# Side-chain changes in a minibinder against a Micromonospora PH domain-containing protein

Target, a PH domain-containing protein from Micromonospora: MRATNPTTRNRWLASLSVAAATVAGLAVPQQAQAAAGDVSYVLNHTNVRVCGSVRQIQCPDGLGANGVKGSVVGDQWDRTWCWRDGEWAGEPSTNRWFKITANTTAGWKTGWVSAAQVPIQAFVPWCSSWN

Starting binder: NDFEEEYAKLDEIFKKERRELVEAAKKRGGFSDEDKALAKKMNKEMEEVNKKFQKKWEEEDKKAQ

Backbone model:
Amino acid sequence: MRATNPTTRNRWLASLSVAAATVAGLAVPQQAQAAAGDVSYVLNHTNVRVCGSVRQIQCPDGLGANGVKGSVVGDQWDRTWCWRDGEWAGEPSTNRWFKITANTTAGWKTGWVSAAQVPIQAFVPWCSSWN
Amino acid sequence: NDFEEEYAKLDEIFKKERRELVEAAKKRGGFSDEDKALAKKMNKEMEEVNKKFQKKWEEEDKKAQ
Repeated sequence: MRATNPTTRNRWLASLSVAAATVAGLAVPQQAQAAAGDVSYVLNHTNVRVCGSVRQIQCPDGLGANGVKGSVVGDQWDRTWCWRDGEWAGEPSTNRWFKITANTTAGWKTGWVSAAQVPIQAFVPWCSSWN
Repeated sequence: NDFEEEYAKLDEIFKKERRELVEAAKKRGGFSDEDKALAKKMNKEMEEVNKKFQKKWEEEDKKAQ
């Protein structure tokens, strides 16, 4: 059990989590979008990263990864867990990052994407860490 | 308590507005320039709200330390 602020974030997390199974068609199901409310439209080729940084530096929370877990394959609606501000990146530049679960060149990965690559963003709670 | 209720109300509003945008785009078969502009405006509004509430979350975390 990671220490996050448990009271309101847990309510948001409880509304999850079936988006990957339901996007086979054109539609993100209306009920799943409403229930989860937590899918974002993520652009093709977006790098899914270990933390909110584009440099090969250790994340502030001691996570020792600097790389890309995979690149998003095709524009897609991805479950979005939370946000956290990190390194400024993208065009237009932003320091906002989203933790998502996405279909990537390396299979399904959970990681961080720059908000600059997310044209339609979910309203999600704050994450107190990158992990 | 009023803080958490306010956040929950905003969450419902943003999800409704976002759902309406997506449904309209689906009906047209794509995102128009107007849809993209609205999404950009919504994204900025959500970002500002979350930054305001994040400061309150951080304050609560410090008290718990």

All structures and effects on binding were computed rather than measured.

## Y7Q+R18P

In predicted binding, Y7Q+R18P was severely impaired relative to the starting design, the first incumbent. Binder Tyr7 had lain against target Phe123, and binder Tyr7 and Arg18 had hydrogen-bonded to the target backbone at Val124 and Val39, respectively. The variant could not be placed reliably. Proline may have disrupted helix 1, although the two changes were not separated.

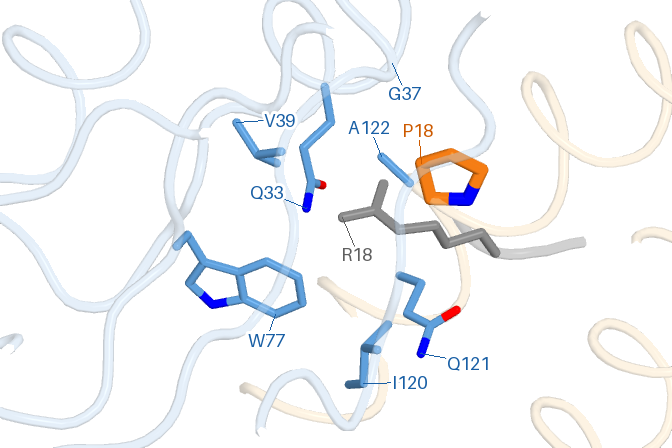
R18P on the incumbent's pose, with the old side chain gray, the new one orange, and target residues including Val39, Trp77 and Ile120 blue. Here and below, any dashes link polar atoms that lie close in one sampled model; the text goes by what most predictions agree on, which may be fewer bonds.

## R18F+E47D

R18F+E47D made the binder's modelled hold much looser. In a shifted pose, binder Phe18 met target Ile120, Gln121 and Ala122 but lacked arginine's hydrogen bond to target Val39. Binder Asp47 formed a salt bridge with target Arg96, where glutamate had only packed, yet this apparently favorable pairing did not rescue the variant.

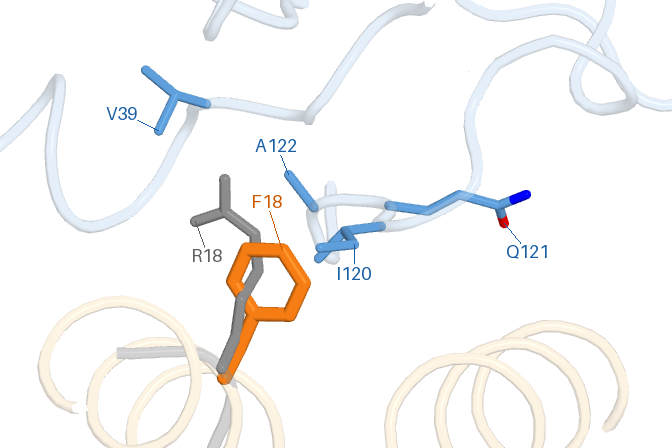
R18F beside target Val39, Ile120, Gln121 and Ala122.

## Y7W+L10V+N43L

Y7W+L10V+N43L was predicted to strongly disfavor complex formation. No dependable pose emerged. The amide of binder Asn43 had hydrogen-bonded to the target backbone at Pro119 and Gln121, which a leucine side chain cannot do. Tryptophan may also have fitted poorly in place of binder Tyr7, whereas binder Leu10 had made no lasting contact.

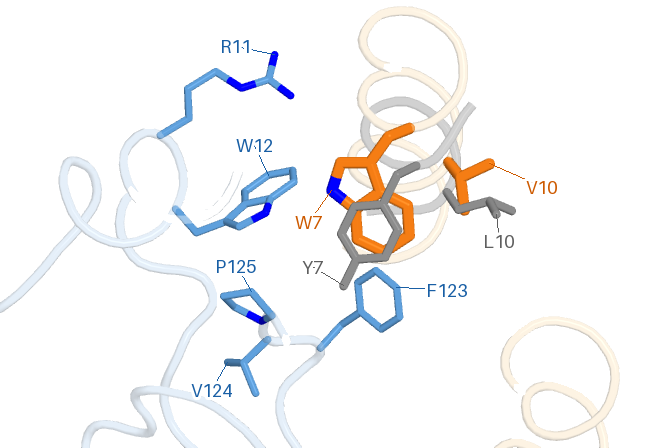
Y7W+L10V on the incumbent's pose, near target Phe123, Val124 and Pro125.

## K15R+A39L+E58Y

K15R+A39L+E58Y seemed to hurt computed binding greatly. Binder Lys15 and Ala39 had only grazed the target, while binder Glu58 had rested against target Trp126. Larger side chains may have crowded the interface, but the variant's placement was too uncertain to show a cause.

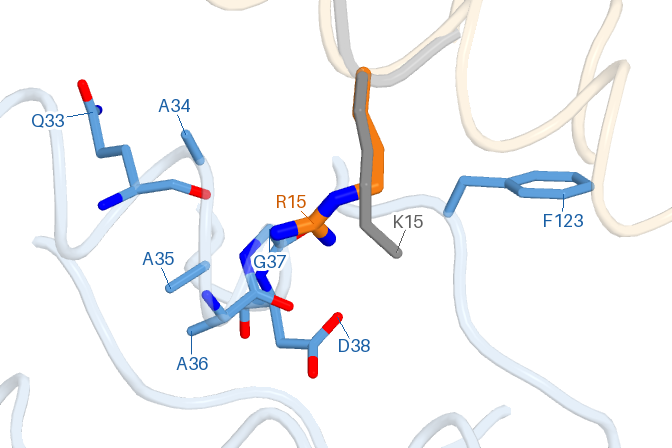
K15R on the incumbent's pose, near target Ala36, Asp38 and Phe123.

## R19Q+E47K

Under R19Q+E47K, predicted affinity fell steeply. Binder position 19, previously peripheral, gained a hydrogen bond to target Trp77. However, the binder moved, its residue 47 left target Arg96 for Phe123, and its Glu58 lost target Trp126. Repulsion between the new lysine and target Arg96 plausibly contributed.

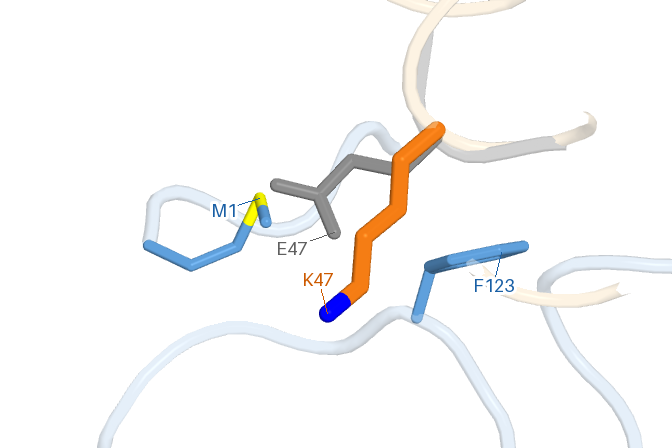
E47K with target Met1 and Phe123.

## L10Y+L38K+D61E

The modelled grip of L10Y+L38K+D61E was tighter than before, and this variant became the incumbent. Binder Tyr10 reached target Phe123, where leucine had made no stable contact, and binder Glu61 settled against target Ser128, which the shorter aspartate had only brushed. The pose adjusted, bringing binder Met46 onto target Ala122, while binder Lys38 stayed off the interface. The added packing may explain the gain, but no single change could be credited.

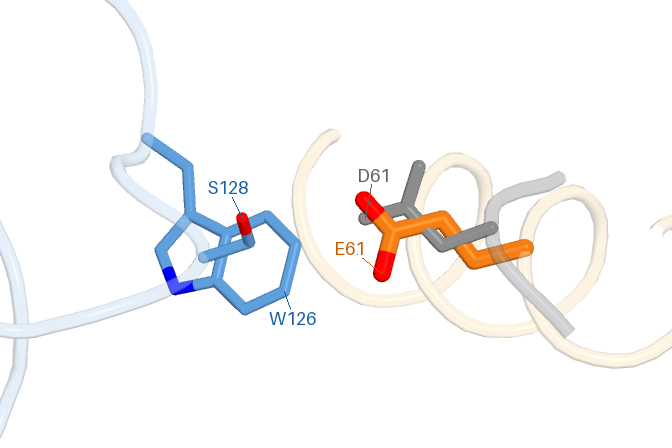
D61E beside target Trp126 and Ser128.

## F31W+N50F

Predicted binding of F31W+N50F was greatly impaired, and no reliable arrangement was found. Binder Asn50 had hydrogen-bonded to target Trp83 and the Val124 backbone while touching Phe123. Phenylalanine offers bulk without those bonds, probably a poor exchange here. The change at binder Phe31 also enlarged the loop residue that had covered target Ile120.

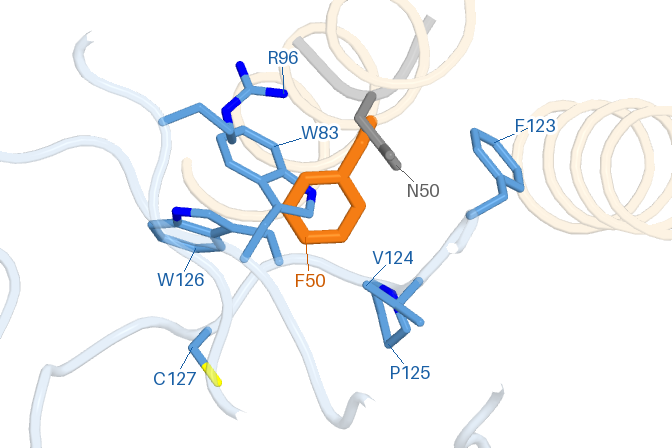
N50F on the incumbent's pose, among target Trp83, Phe123 and Val124.

## D11K+R19D

D11K+R19D tightened the computed hold on the target and was carried forward into the incumbent. Binder Lys11 lay against target Phe123, as aspartate had, and binder position 19 had no persistent contact before or after. A shift in pose brought binder Arg18 onto target Trp77. Lysine's longer hydrocarbon stem may suit the aromatic ring better, although neither change was tested alone.

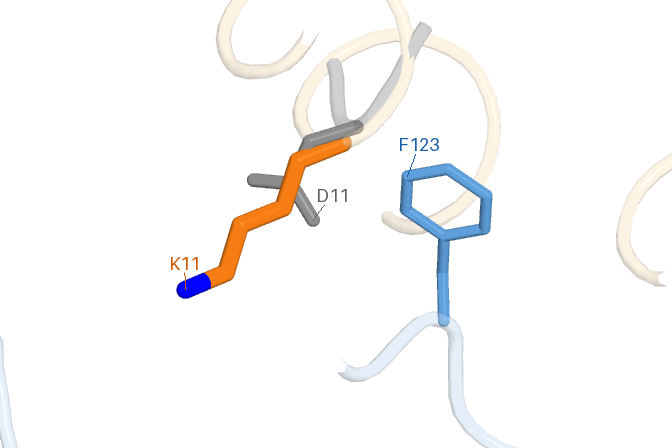
D11K beside target Phe123.

## F31P+A39K

F31P+A39K was expected to disfavor complex formation by a wide margin. Binder Pro31 kept phenylalanine's partners, target Tyr41 and Ile120, and binder Lys39 pressed on Ile120, which alanine had barely reached. Despite new contacts elsewhere, the repositioned binder lost the packing of its Arg18 on target Trp77 and Ile120 and of its Met46 on target Ala122. A reshaped loop or crowding near target Ile120 could have been responsible.

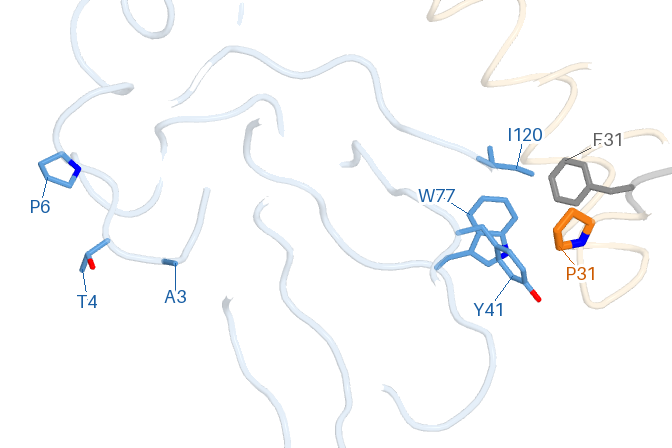
F31P near target Tyr41, Trp77 and Ile120.

## Y10L+W57D

Y10L+W57D appeared to hurt predicted binding. Binder Leu10 still touched target Phe123, but binder Asp57 reached only target Trp126, whereas tryptophan had also covered Pro125. As the pose moved, the salt bridge to target Asp38 passed from binder Arg18 to Lys11, and binder Asn50 lost its bond to target Val124. A small carboxylate was probably a poor substitute for an indole against two rings.

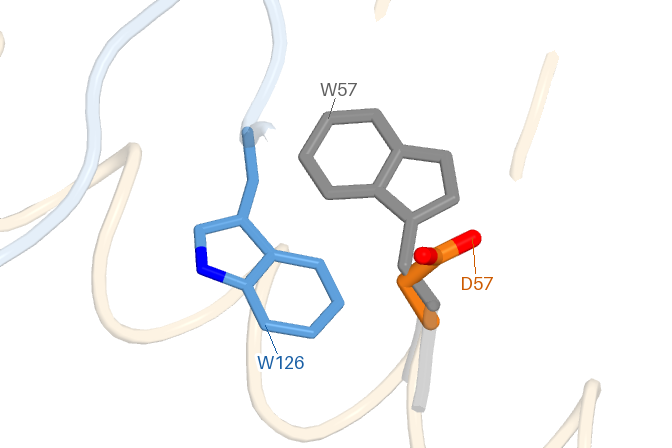
W57D beside target Trp126.

## Y10V+N43H

With Y10V+N43H, computed affinity dropped sharply, and the binder had no well-defined placement. Histidine can hydrogen-bond, but its ring may not reproduce the fit of binder Asn43 to the backbone of target Pro119 and Gln121. Valine, a weak helix former, also replaced the binder tyrosine that had met target Phe123.

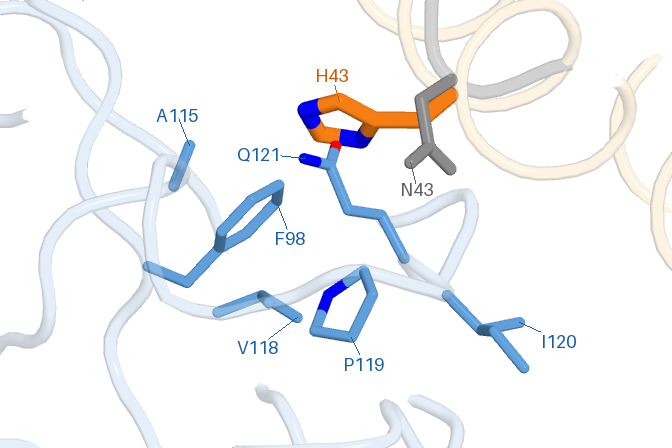
N43H on the incumbent's pose, near target Pro119, Ile120 and Gln121.

## Y7M+K11M+E58V

The predicted grip of Y7M+K11M+E58V was looser than the incumbent's. Binder Met11 maintained contact with target Phe123, but binder Met7 scarcely reached that ring and lacked tyrosine's bond to target Val124. Binder Val58 lost glutamate's contact with target Trp126, and the shifted binder also lost its Asn50 bond to target Val124. These losses probably acted together.

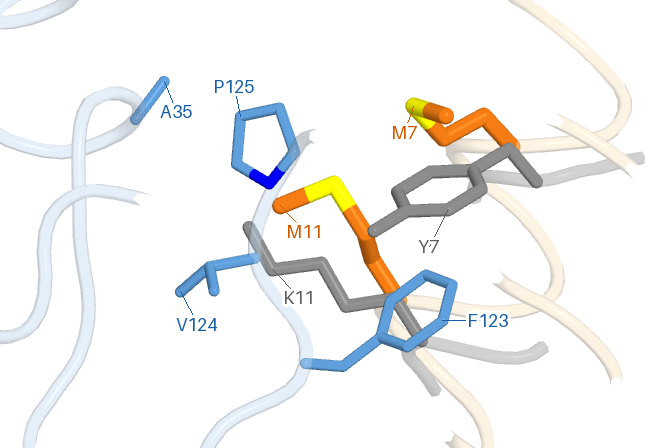
Y7M+K11M near target Phe123, Val124 and Pro125.

## K26G+M46Q+E47S

In modelled binding, K26G+M46Q+E47S was essentially unchanged, so the incumbent stayed. Binder Gln46 traded some of methionine's packing for hydrogen bonds to the target backbone at Gln121 and Phe123. Binder Ser47 replaced a salt bridge to target Arg96 with hydrogen bonds, and binder position 26 remained marginal. The new polar contacts may have offset what was lost.

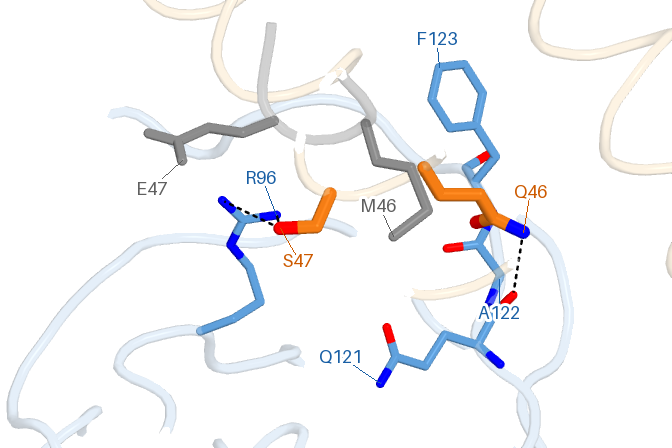
M46Q+E47S with target Arg96, Gln121, Ala122 and Phe123.

## F14L+N43P

The computed effect of F14L+N43P was a far looser hold, with no trustworthy pose. Proline removed the amide through which binder Asn43 had bonded to the target backbone, and it may have distorted helix 2. Leucine simultaneously removed the binder Phe14 ring from its place against target Phe123.

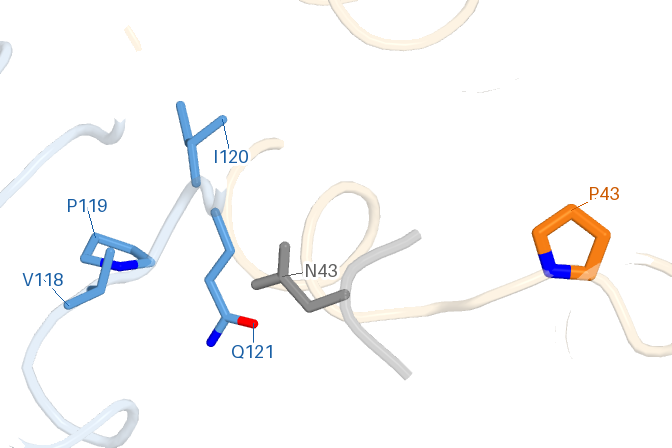
N43P on the incumbent's pose, near target Val118 to Gln121.

## F14Y+M46F+E61D

F14Y+M46F+E61D was predicted to weigh heavily against complex formation. The variant could not be positioned with confidence. Binder Phe14 and Met46 had both contacted target Phe123, so an added hydroxyl and a rigid ring may have overfilled that space. Binder Glu61 had only skimmed target Trp126 and Ser128 in the incumbent.

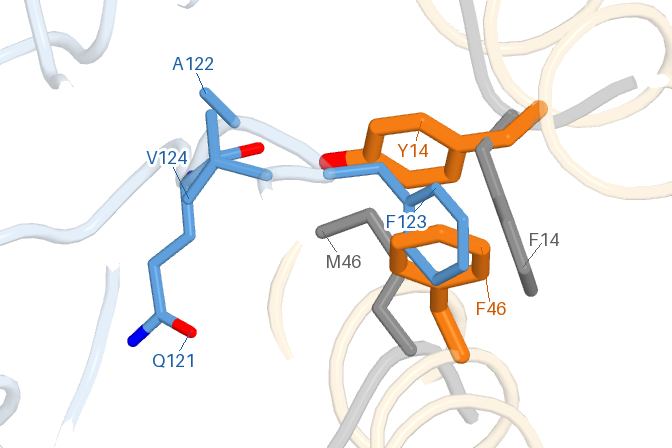
F14Y+M46F on the incumbent's pose, near target Gln121 to Val124.

## Y10F+R18Y+V22Y

Y10F+R18Y+V22Y seemed very harmful to modelled binding and left the pose unresolved. Binder Arg18 had paired with target Asp38, bonded to target Val39 and shared target Trp77 with binder Val22. Two tyrosines may have been too bulky there, whereas binder Phe10 retained a ring of the kind that had met target Phe123.

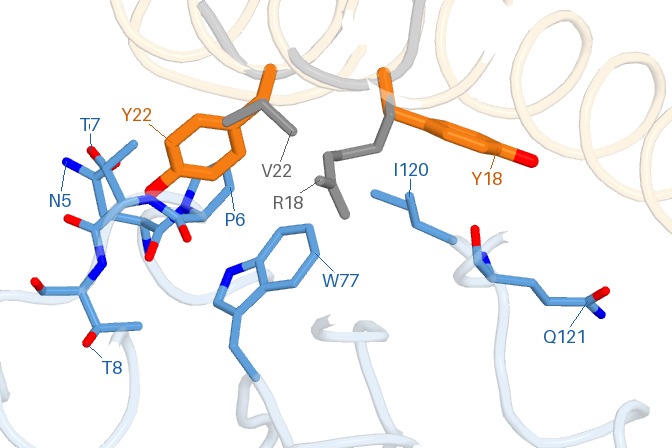
R18Y+V22Y on the incumbent's pose, near target Trp77, Ile120 and Gln121.

## K15E+R18L+K26L

Under K15E+R18L+K26L, predicted affinity hardly moved, and the incumbent was retained. Binder Leu18 lost arginine's polar contacts, and binder Glu15 sat near the like charge of target Asp38. In the altered pose, however, binder Lys11 paired with target Asp38 and bonded to the Phe123 backbone, while binder Leu26 gained contacts with target Trp12 and Leu26. This apparent compensation suggested that binder Arg18 was replaceable in some settings.

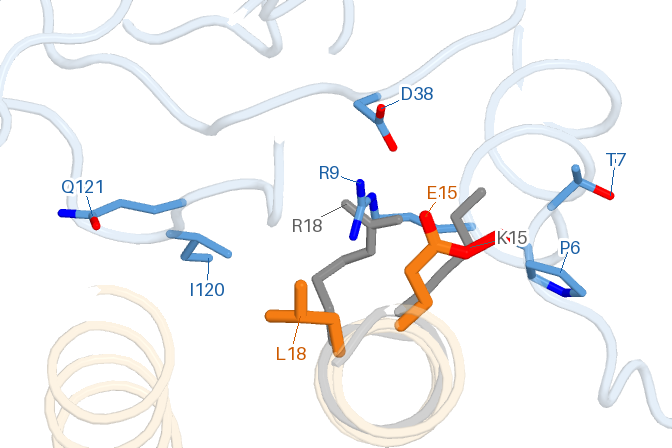
K15E+R18L near target Arg9, Asp38, Ile120 and Gln121.

## Y10N+K26I

The computed grip of Y10N+K26I was about as tight as before, and the variant was not adopted. Binder Asn10 still met target Phe123, so an aromatic ring seemed optional at that binder position. Binder Ile26 gained packing on target Val23 and Ala27, perhaps balancing the separation of binder Trp57 from target Pro125.

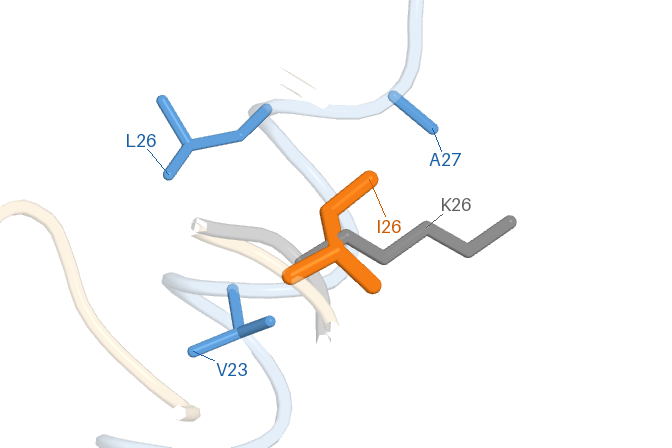
K26I beside target Val23, Leu26 and Ala27.

## L10Y+D11K+R19D+L38K+D61E

The best design combined L10Y+L38K+D61E with D11K+R19D. It was predicted to bind better than the starting design, and its interface was modelled with confidence.

Final binder: NDFEEEYAKYKEIFKKERDELVEAAKKRGGFSDEDKAKAKKMNKEMEEVNKKFQKKWEEEEKKAQ

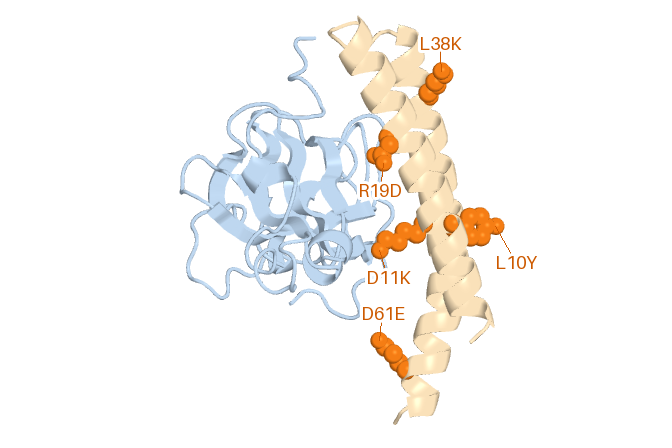
The final complex, with the target pale blue, the binder pale orange and side chains that differ from the start as orange spheres.

The predictions favored a binder that enclosed target Phe123 between both helices, using Tyr7, Tyr10, Lys11, Phe14, Met46, Val49 and Asn50. They favored keeping aromatic rings at binder positions 7 and 14, and compact amides at 43 and 50 that could bond to the target backbone. On the flanks, binder Phe31 covered target Tyr41 and Ile120, binder Arg18 and Val22 met target Trp77, and binder Trp57 and Glu58 met target Trp126. Target Asp38 accepted a positive partner from binder position 18 or 11. Asparagine at binder position 10, leucine at 18, glutamine at 46 and serine at 47 were tolerated in the combinations tried.

The predictions disfavored variants with proline in either helix or at loop position 31, with Asn43 or Asn50 replaced, with aromatic bulk at binder positions 18, 22 or 46, with larger residues at 39, or with lysine at 47 near target Arg96. Because every variant combined several changes, these preferences remained inferences about individual positions.